Scientist: The target is antibiotic biosynthesis monooxygenase from Bacillales: MHIIHAHIHVKEEKRDAFLEEVKPLITGSQAEEGNITYRLYEDTEAPNQFVMLEEWVDQKAIDIHNETEHFKNFGKKAKDYFKQAPEVKVFAVTEQ
The starting nanobody, numbered sequentially along its chain, is: QVQLQESGGGLVQAGGSLRLSCATSTHLSYLDSVAWFRQAPGKEREFVAVLYVYFDITDYANSVKNRFTISRDNAKNTVYLQMNSLKPEDTAVYYCAAERVRGRFDDDSGEINWGQGTQVTVSS

Colleague: Every structure and outcome here is a computed prediction, not a measurement.

Scientist: Does R104N make the binder bind the target better?

Colleague: Yes, predicted binding goes up. In CDR3, arginine has no lasting contact. Asparagine forms a backbone-to-backbone hydrogen bond with target V90, rests against F91 and hydrogen-bonds to the A92 backbone, probably fastening the loop along that strand. This variant becomes the template for further replacements.

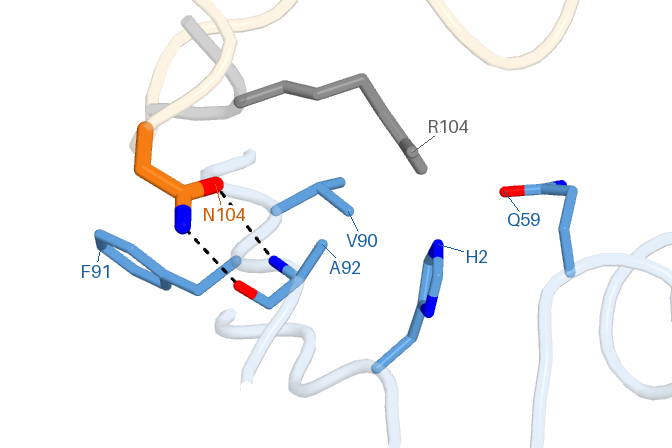
R104N, with the old side chain gray, the new one orange, and target residues including V90, F91 and A92 blue. Dashes in these pictures mark polar contacts in a single prediction; the description keeps to bonds found in a majority of the models.

Scientist: Does binding survive Y52W+Y54D intact?

Colleague: No, it weakens sharply in the prediction. In CDR2, W52 still lies against target A85. But Y54 contacts target A6, P86 and V88 and hydrogen-bonds to E54, whereas aspartate keeps only V88 and brings a negative charge near that glutamate. Repulsion and lost packing are plausible causes, though W52 may contribute.

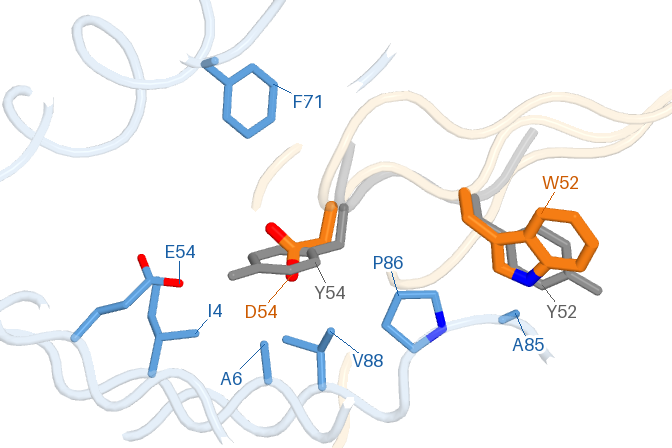
Y54D and Y52W beside target A6, E54, A85 and V88.

Scientist: True or false: with Y54G+T58K, the binder no longer binds as well as the template.

Colleague: True, it is predicted to bind less well. Glycine gives up the tyrosine's packing and hydrogen bond, only grazing target F71 and V88. Binder position 58 also loses its backbone hydrogen bond to target K79. Either loss could matter.

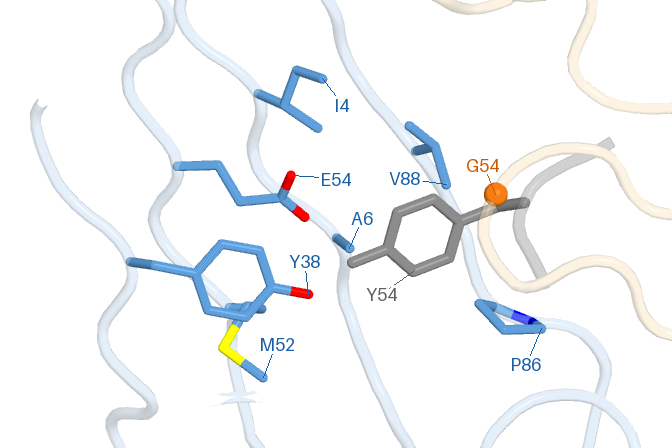
Y54G near target A6, E54, P86 and V88.

Scientist: Does D32G+G103Y improve binding?

Colleague: No, modelled binding is worse. CDR1 loses a faint contact with target P86. In CDR3, Y103 hydrogen-bonds to target H2 and meets V90 and A92, but binder F105 leaves target V90, and binder R102 approaches the similarly charged target K89. The new contacts may come at the expense of the loop's fit.

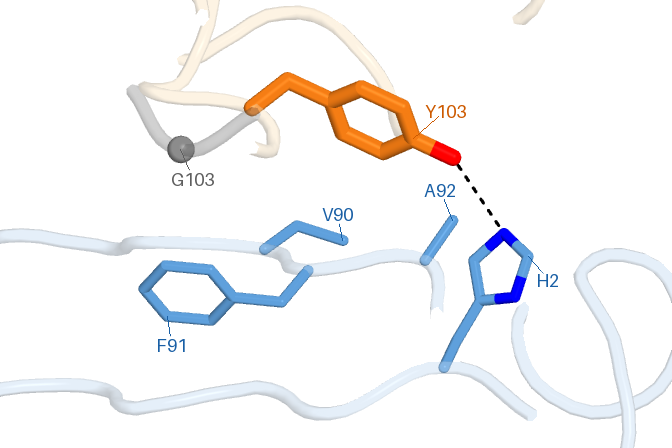
G103Y with target H2, V90, F91 and A92.

Scientist: Does binding survive G103T alone?

Colleague: No, it is predicted to weaken. Threonine, like glycine, only brushes target V90 and F91, but binder N104 loses its hydrogen bonds to target V90 and A92. Glycine may permit a backbone shape that a branched residue resists.

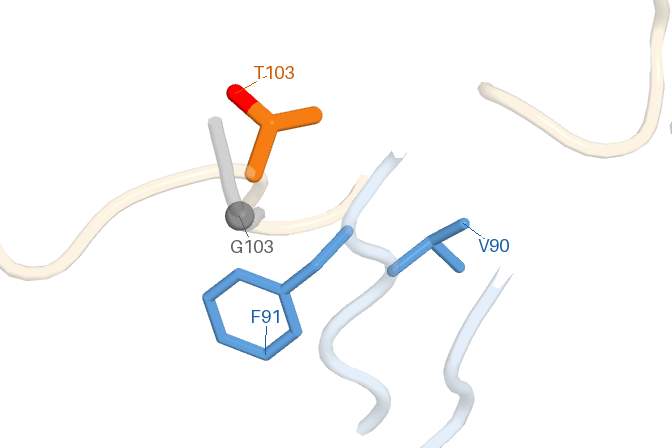
G103T beside target V90 and F91.

Scientist: True or false: S29L+E99R binds less well than the template.

Colleague: False; it is now predicted to bind better. In CDR1, S29 hydrogen-bonds to target Q59, while leucine nestles against Q59, I62 and V90, suiting a partly hydrophobic patch. Binder H27 and Y30 gain contacts with target Q59, although binder N104 loses its backbone bond to target V90. Position 99 in CDR3 has no steady contact either way, so leucine is the likelier contributor, but it isn't isolated. Both replacements join the template.

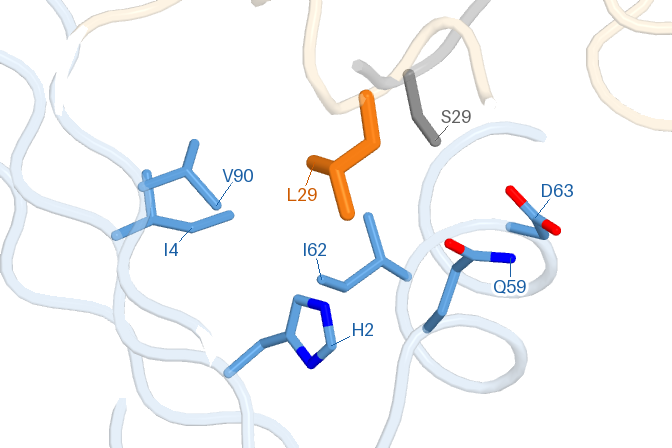
S29L among target Q59, I62, D63 and V90.

Scientist: On this template, does G103T make binding better?

Colleague: No, predicted binding drops again. Threonine just skims target V90. Farther away, binder Y30 loses its hydrogen bond to target Q59, and binder F55 trades target F71 for P86. That suggests a small shift in how the nanobody sits.

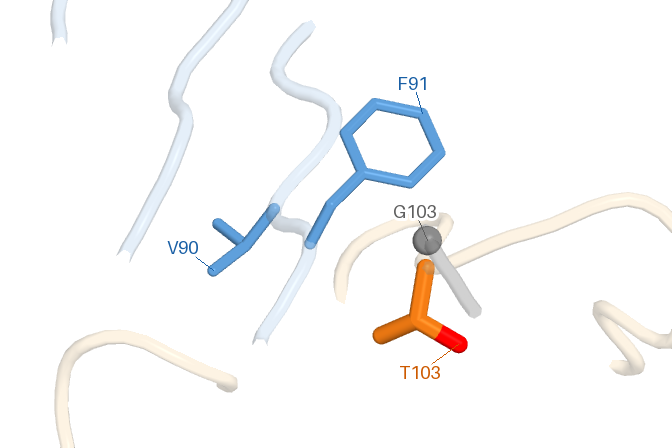
G103T with target V90 and F91.

Scientist: Does binding come through D56S+G103T intact?

Colleague: No, computed binding weakens. In CDR2, serine loses the aspartate's light touch on target F71. T103 again adds little contact, and binder N104 comes off target F91. Since G103T is unfavorable alone, serine evidently fails to rescue it, but needn't be harmful itself.

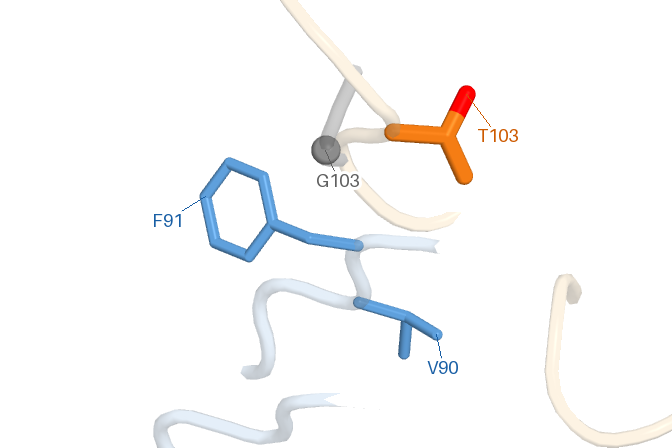
G103T next to target V90 and F91.

Scientist: True or false: with Y52T+F55S, binding falls short of the template's.

Colleague: True, by a wide predicted margin. In the template, Y52 rests on target A85, and F55 occupies a hydrophobic pocket of target L25, F71, F74, A78 and F82. The variant cannot be placed reliably, so its contacts are unknown. Small polar residues are probably poor substitutes for those rings.

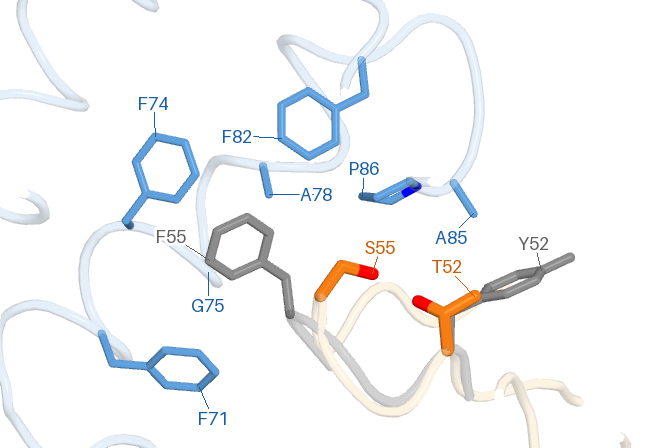
F55S and Y52T laid onto the template's pose, near target F71, F74, F82 and A85.

Scientist: Does Y54F+F55Y make it bind better?

Colleague: No, it is expected to bind worse. Without the hydroxyl, binder F54 loses the hydrogen bond to target E54 and lies against I4, V88 and V90. Binder Y55 leaves target L25 and A78 while reaching A6, I8 and P86. Having two aromatic rings seems insufficient; it appears to matter which carries the hydroxyl.

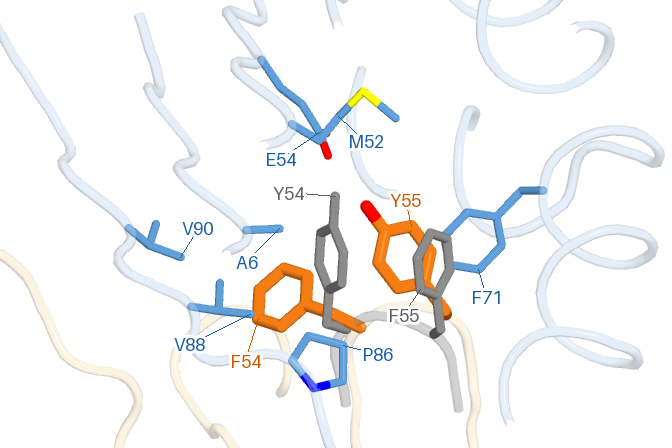
F55Y and Y54F with target A6, E54, F71 and V88.

Scientist: Does binding survive Y52S+R102Y intact?

Colleague: No, predicted binding falls steeply. Serine reduces the tyrosine's packing against target A85 to a light touch. Binder Y102 keeps the arginine's hydrogen bond to target V90, which uses only backbone atoms. The lost ring is a suspect, but these contacts don't fully explain so large a drop.

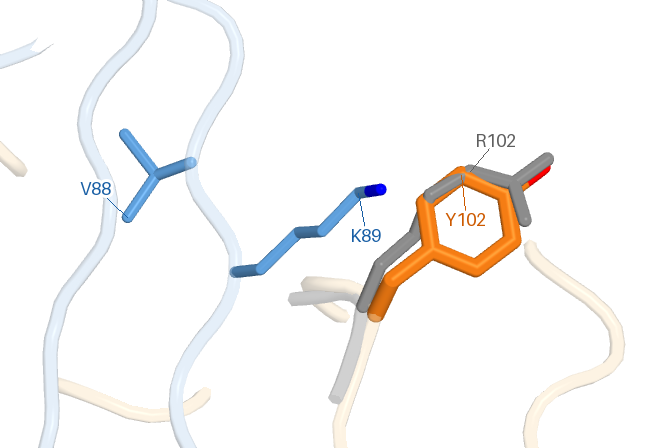
R102Y beside target V88 and K89.

Scientist: True or false: Y54K+F55Q+V101I no longer binds as well as the template.

Colleague: True, it is predicted to bind far less well, and no dependable pose emerges. In the template, binder V101 contacts target V88 and V90, and both CDR2 rings sit in largely nonpolar surroundings. Burying lysine and glutamine in their place would probably be costly, even with target E54 nearby.

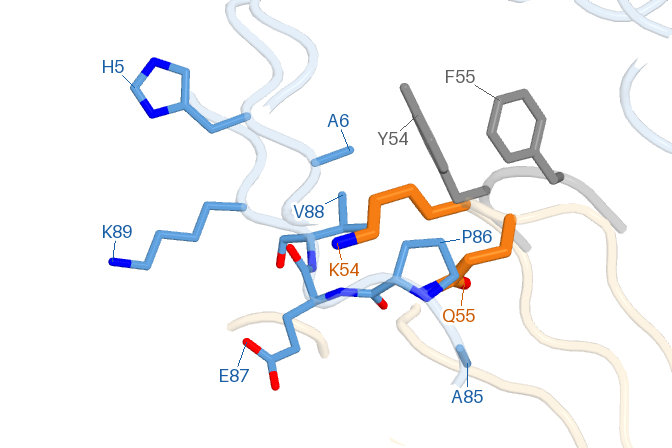
Y54K and F55Q laid onto the template's pose, near target A6, P86 and V88.

Scientist: Does L28F+D32Q+E111Y improve binding?

Colleague: Yes, modelled binding goes up. In CDR1, D32 hardly reaches target P86, whereas glutamine hydrogen-bonds to the backbone of P86 and V88 and leans on E87. Its longer, neutral side chain can both donate and accept hydrogen bonds, which suits exposed backbone. Binder positions 28 and 111 make no steady contact before or after, though indirect effects remain possible. All three enter the template.

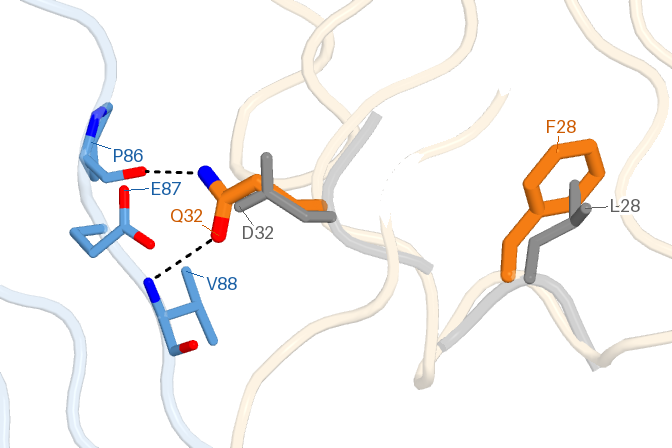
D32Q and L28F with target P86, E87 and V88.

Scientist: Does binding stay intact with Y30L+G103A?

Colleague: No, it weakens greatly in the prediction. Binder Y30 now hydrogen-bonds to target H2 and covers V90, and leucine does neither. A103 only grazes target V90, while binder N104 loses its packing against target F91. Both replacements could contribute.

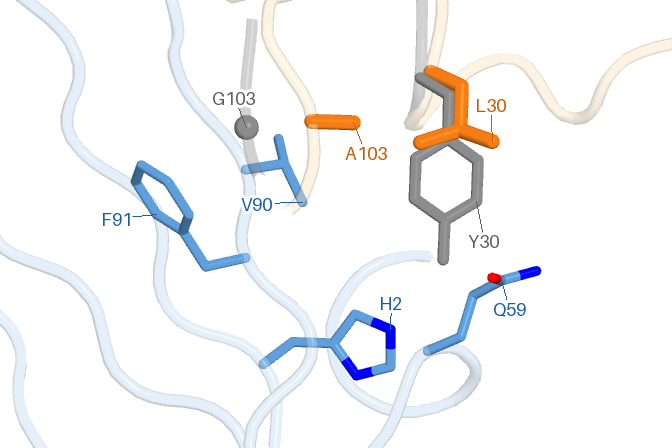
Y30L and G103A near target H2, Q59, V90 and F91.

Scientist: True or false: with I57L, the binder binds less well than the template.

Colleague: False; predicted binding is about the same. Leucine keeps this CDR2 position against target A78, K79 and F82 and adds A85, while the salt bridge from binder D59 to target K79 disappears. A similar hydrophobic side chain seems acceptable, but the template keeps I57.

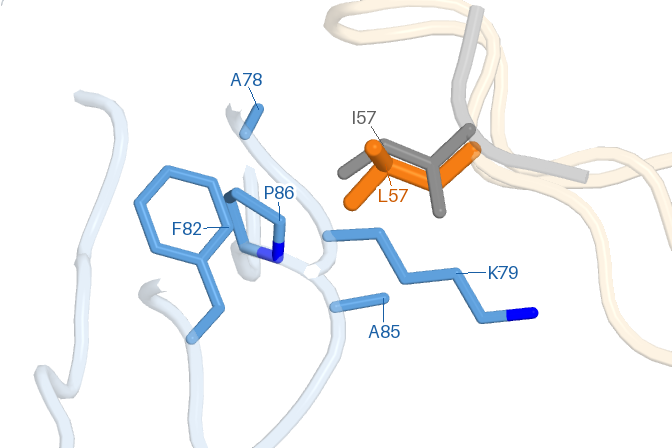
I57L against target A78, K79, F82 and A85.

Scientist: Does F55L+V101I make it bind better?

Colleague: No, computed binding is worse. Leucine retains target F71, F74 and F82 but misses L25, G75 and A78, so it probably underfills the pocket. I101 keeps the valine's contacts with target V88 and V90, yet binder Y30 loses target H2 and V90, so the bulkier isoleucine may matter too.

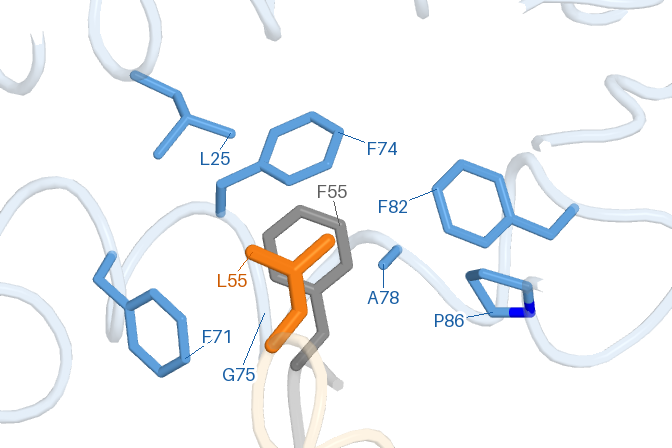
F55L among target L25, F71, F74, A78 and F82.

Scientist: Does binding survive F55G+N104E intact?

Colleague: No, it is predicted to weaken severely. Glycine leaves the pocket essentially empty, just brushing target F71 and G75. E104 still lies against target F91 but loses the hydrogen bond to the A92 backbone, perhaps because glutamate lacks asparagine's amide donor.

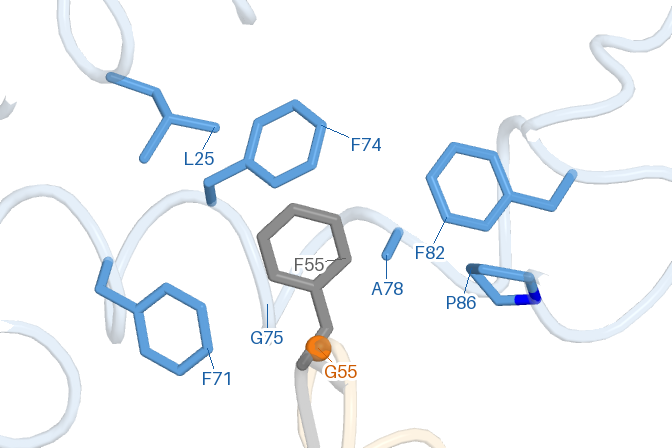
F55G with target L25, F71, G75 and F82.

Scientist: True or false: with L29W+Y30N+I57P, binding no longer matches the template's.

Colleague: True, predicted binding is much poorer. Tryptophan leaves the leucine's site at target H2, Q59, I62 and V90 for N66 and F71, possibly because it is too bulky. N30 loses the tyrosine's contacts with target H2 and V90, and P57 loses target A78 and K79. With two loops disturbed, no single replacement can be blamed.

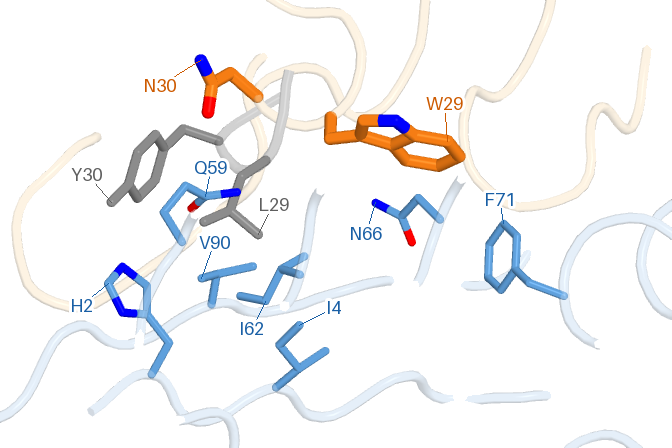
L29W and Y30N near target H2, I62, N66, F71 and V90.

Scientist: Which design comes out best overall?

Colleague: The one carrying L28F+S29L+D32Q+E99R+R104N+E111Y. It has a confidently modelled interface and is predicted to bind far better than the start: QVQLQESGGGLVQAGGSLRLSCATSTHFLYLQSVAWFRQAPGKEREFVAVLYVYFDITDYANSVKNRFTISRDNAKNTVYLQMNSLKPEDTAVYYCAARRVRGNFDDDSGYINWGQGTQVTVSS

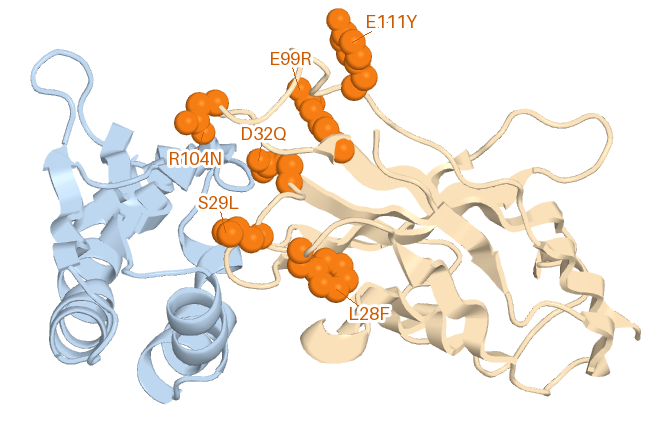
The whole final complex, with the target pale blue, the binder pale orange and side chains that differ from the start as orange spheres.

Scientist: What does this target want from a binder?

Colleague: The predictions favor an aromatic core in CDR2: phenylalanine at 55 to fill the hydrophobic pocket, tyrosine at 54 to hydrogen-bond to target E54, and probably a ring at 52 over target A85. Isoleucine or leucine serves at binder position 57.

In CDR1, they favor leucine at 29 against target I62 and V90, tyrosine at 30 reaching target H2, and glutamine at 32 bonding to the target backbone. In CDR3, they favor glycine at 103 and asparagine at 104 along the target strand from V90 to A92. Only the asparagine's benefit is isolated; the gains at 29 and 32 arrive with other replacements.

They argue against small or polar residues at binder position 55, charge or a missing hydroxyl at 54, and adding a side chain at 103, even one that makes new contacts.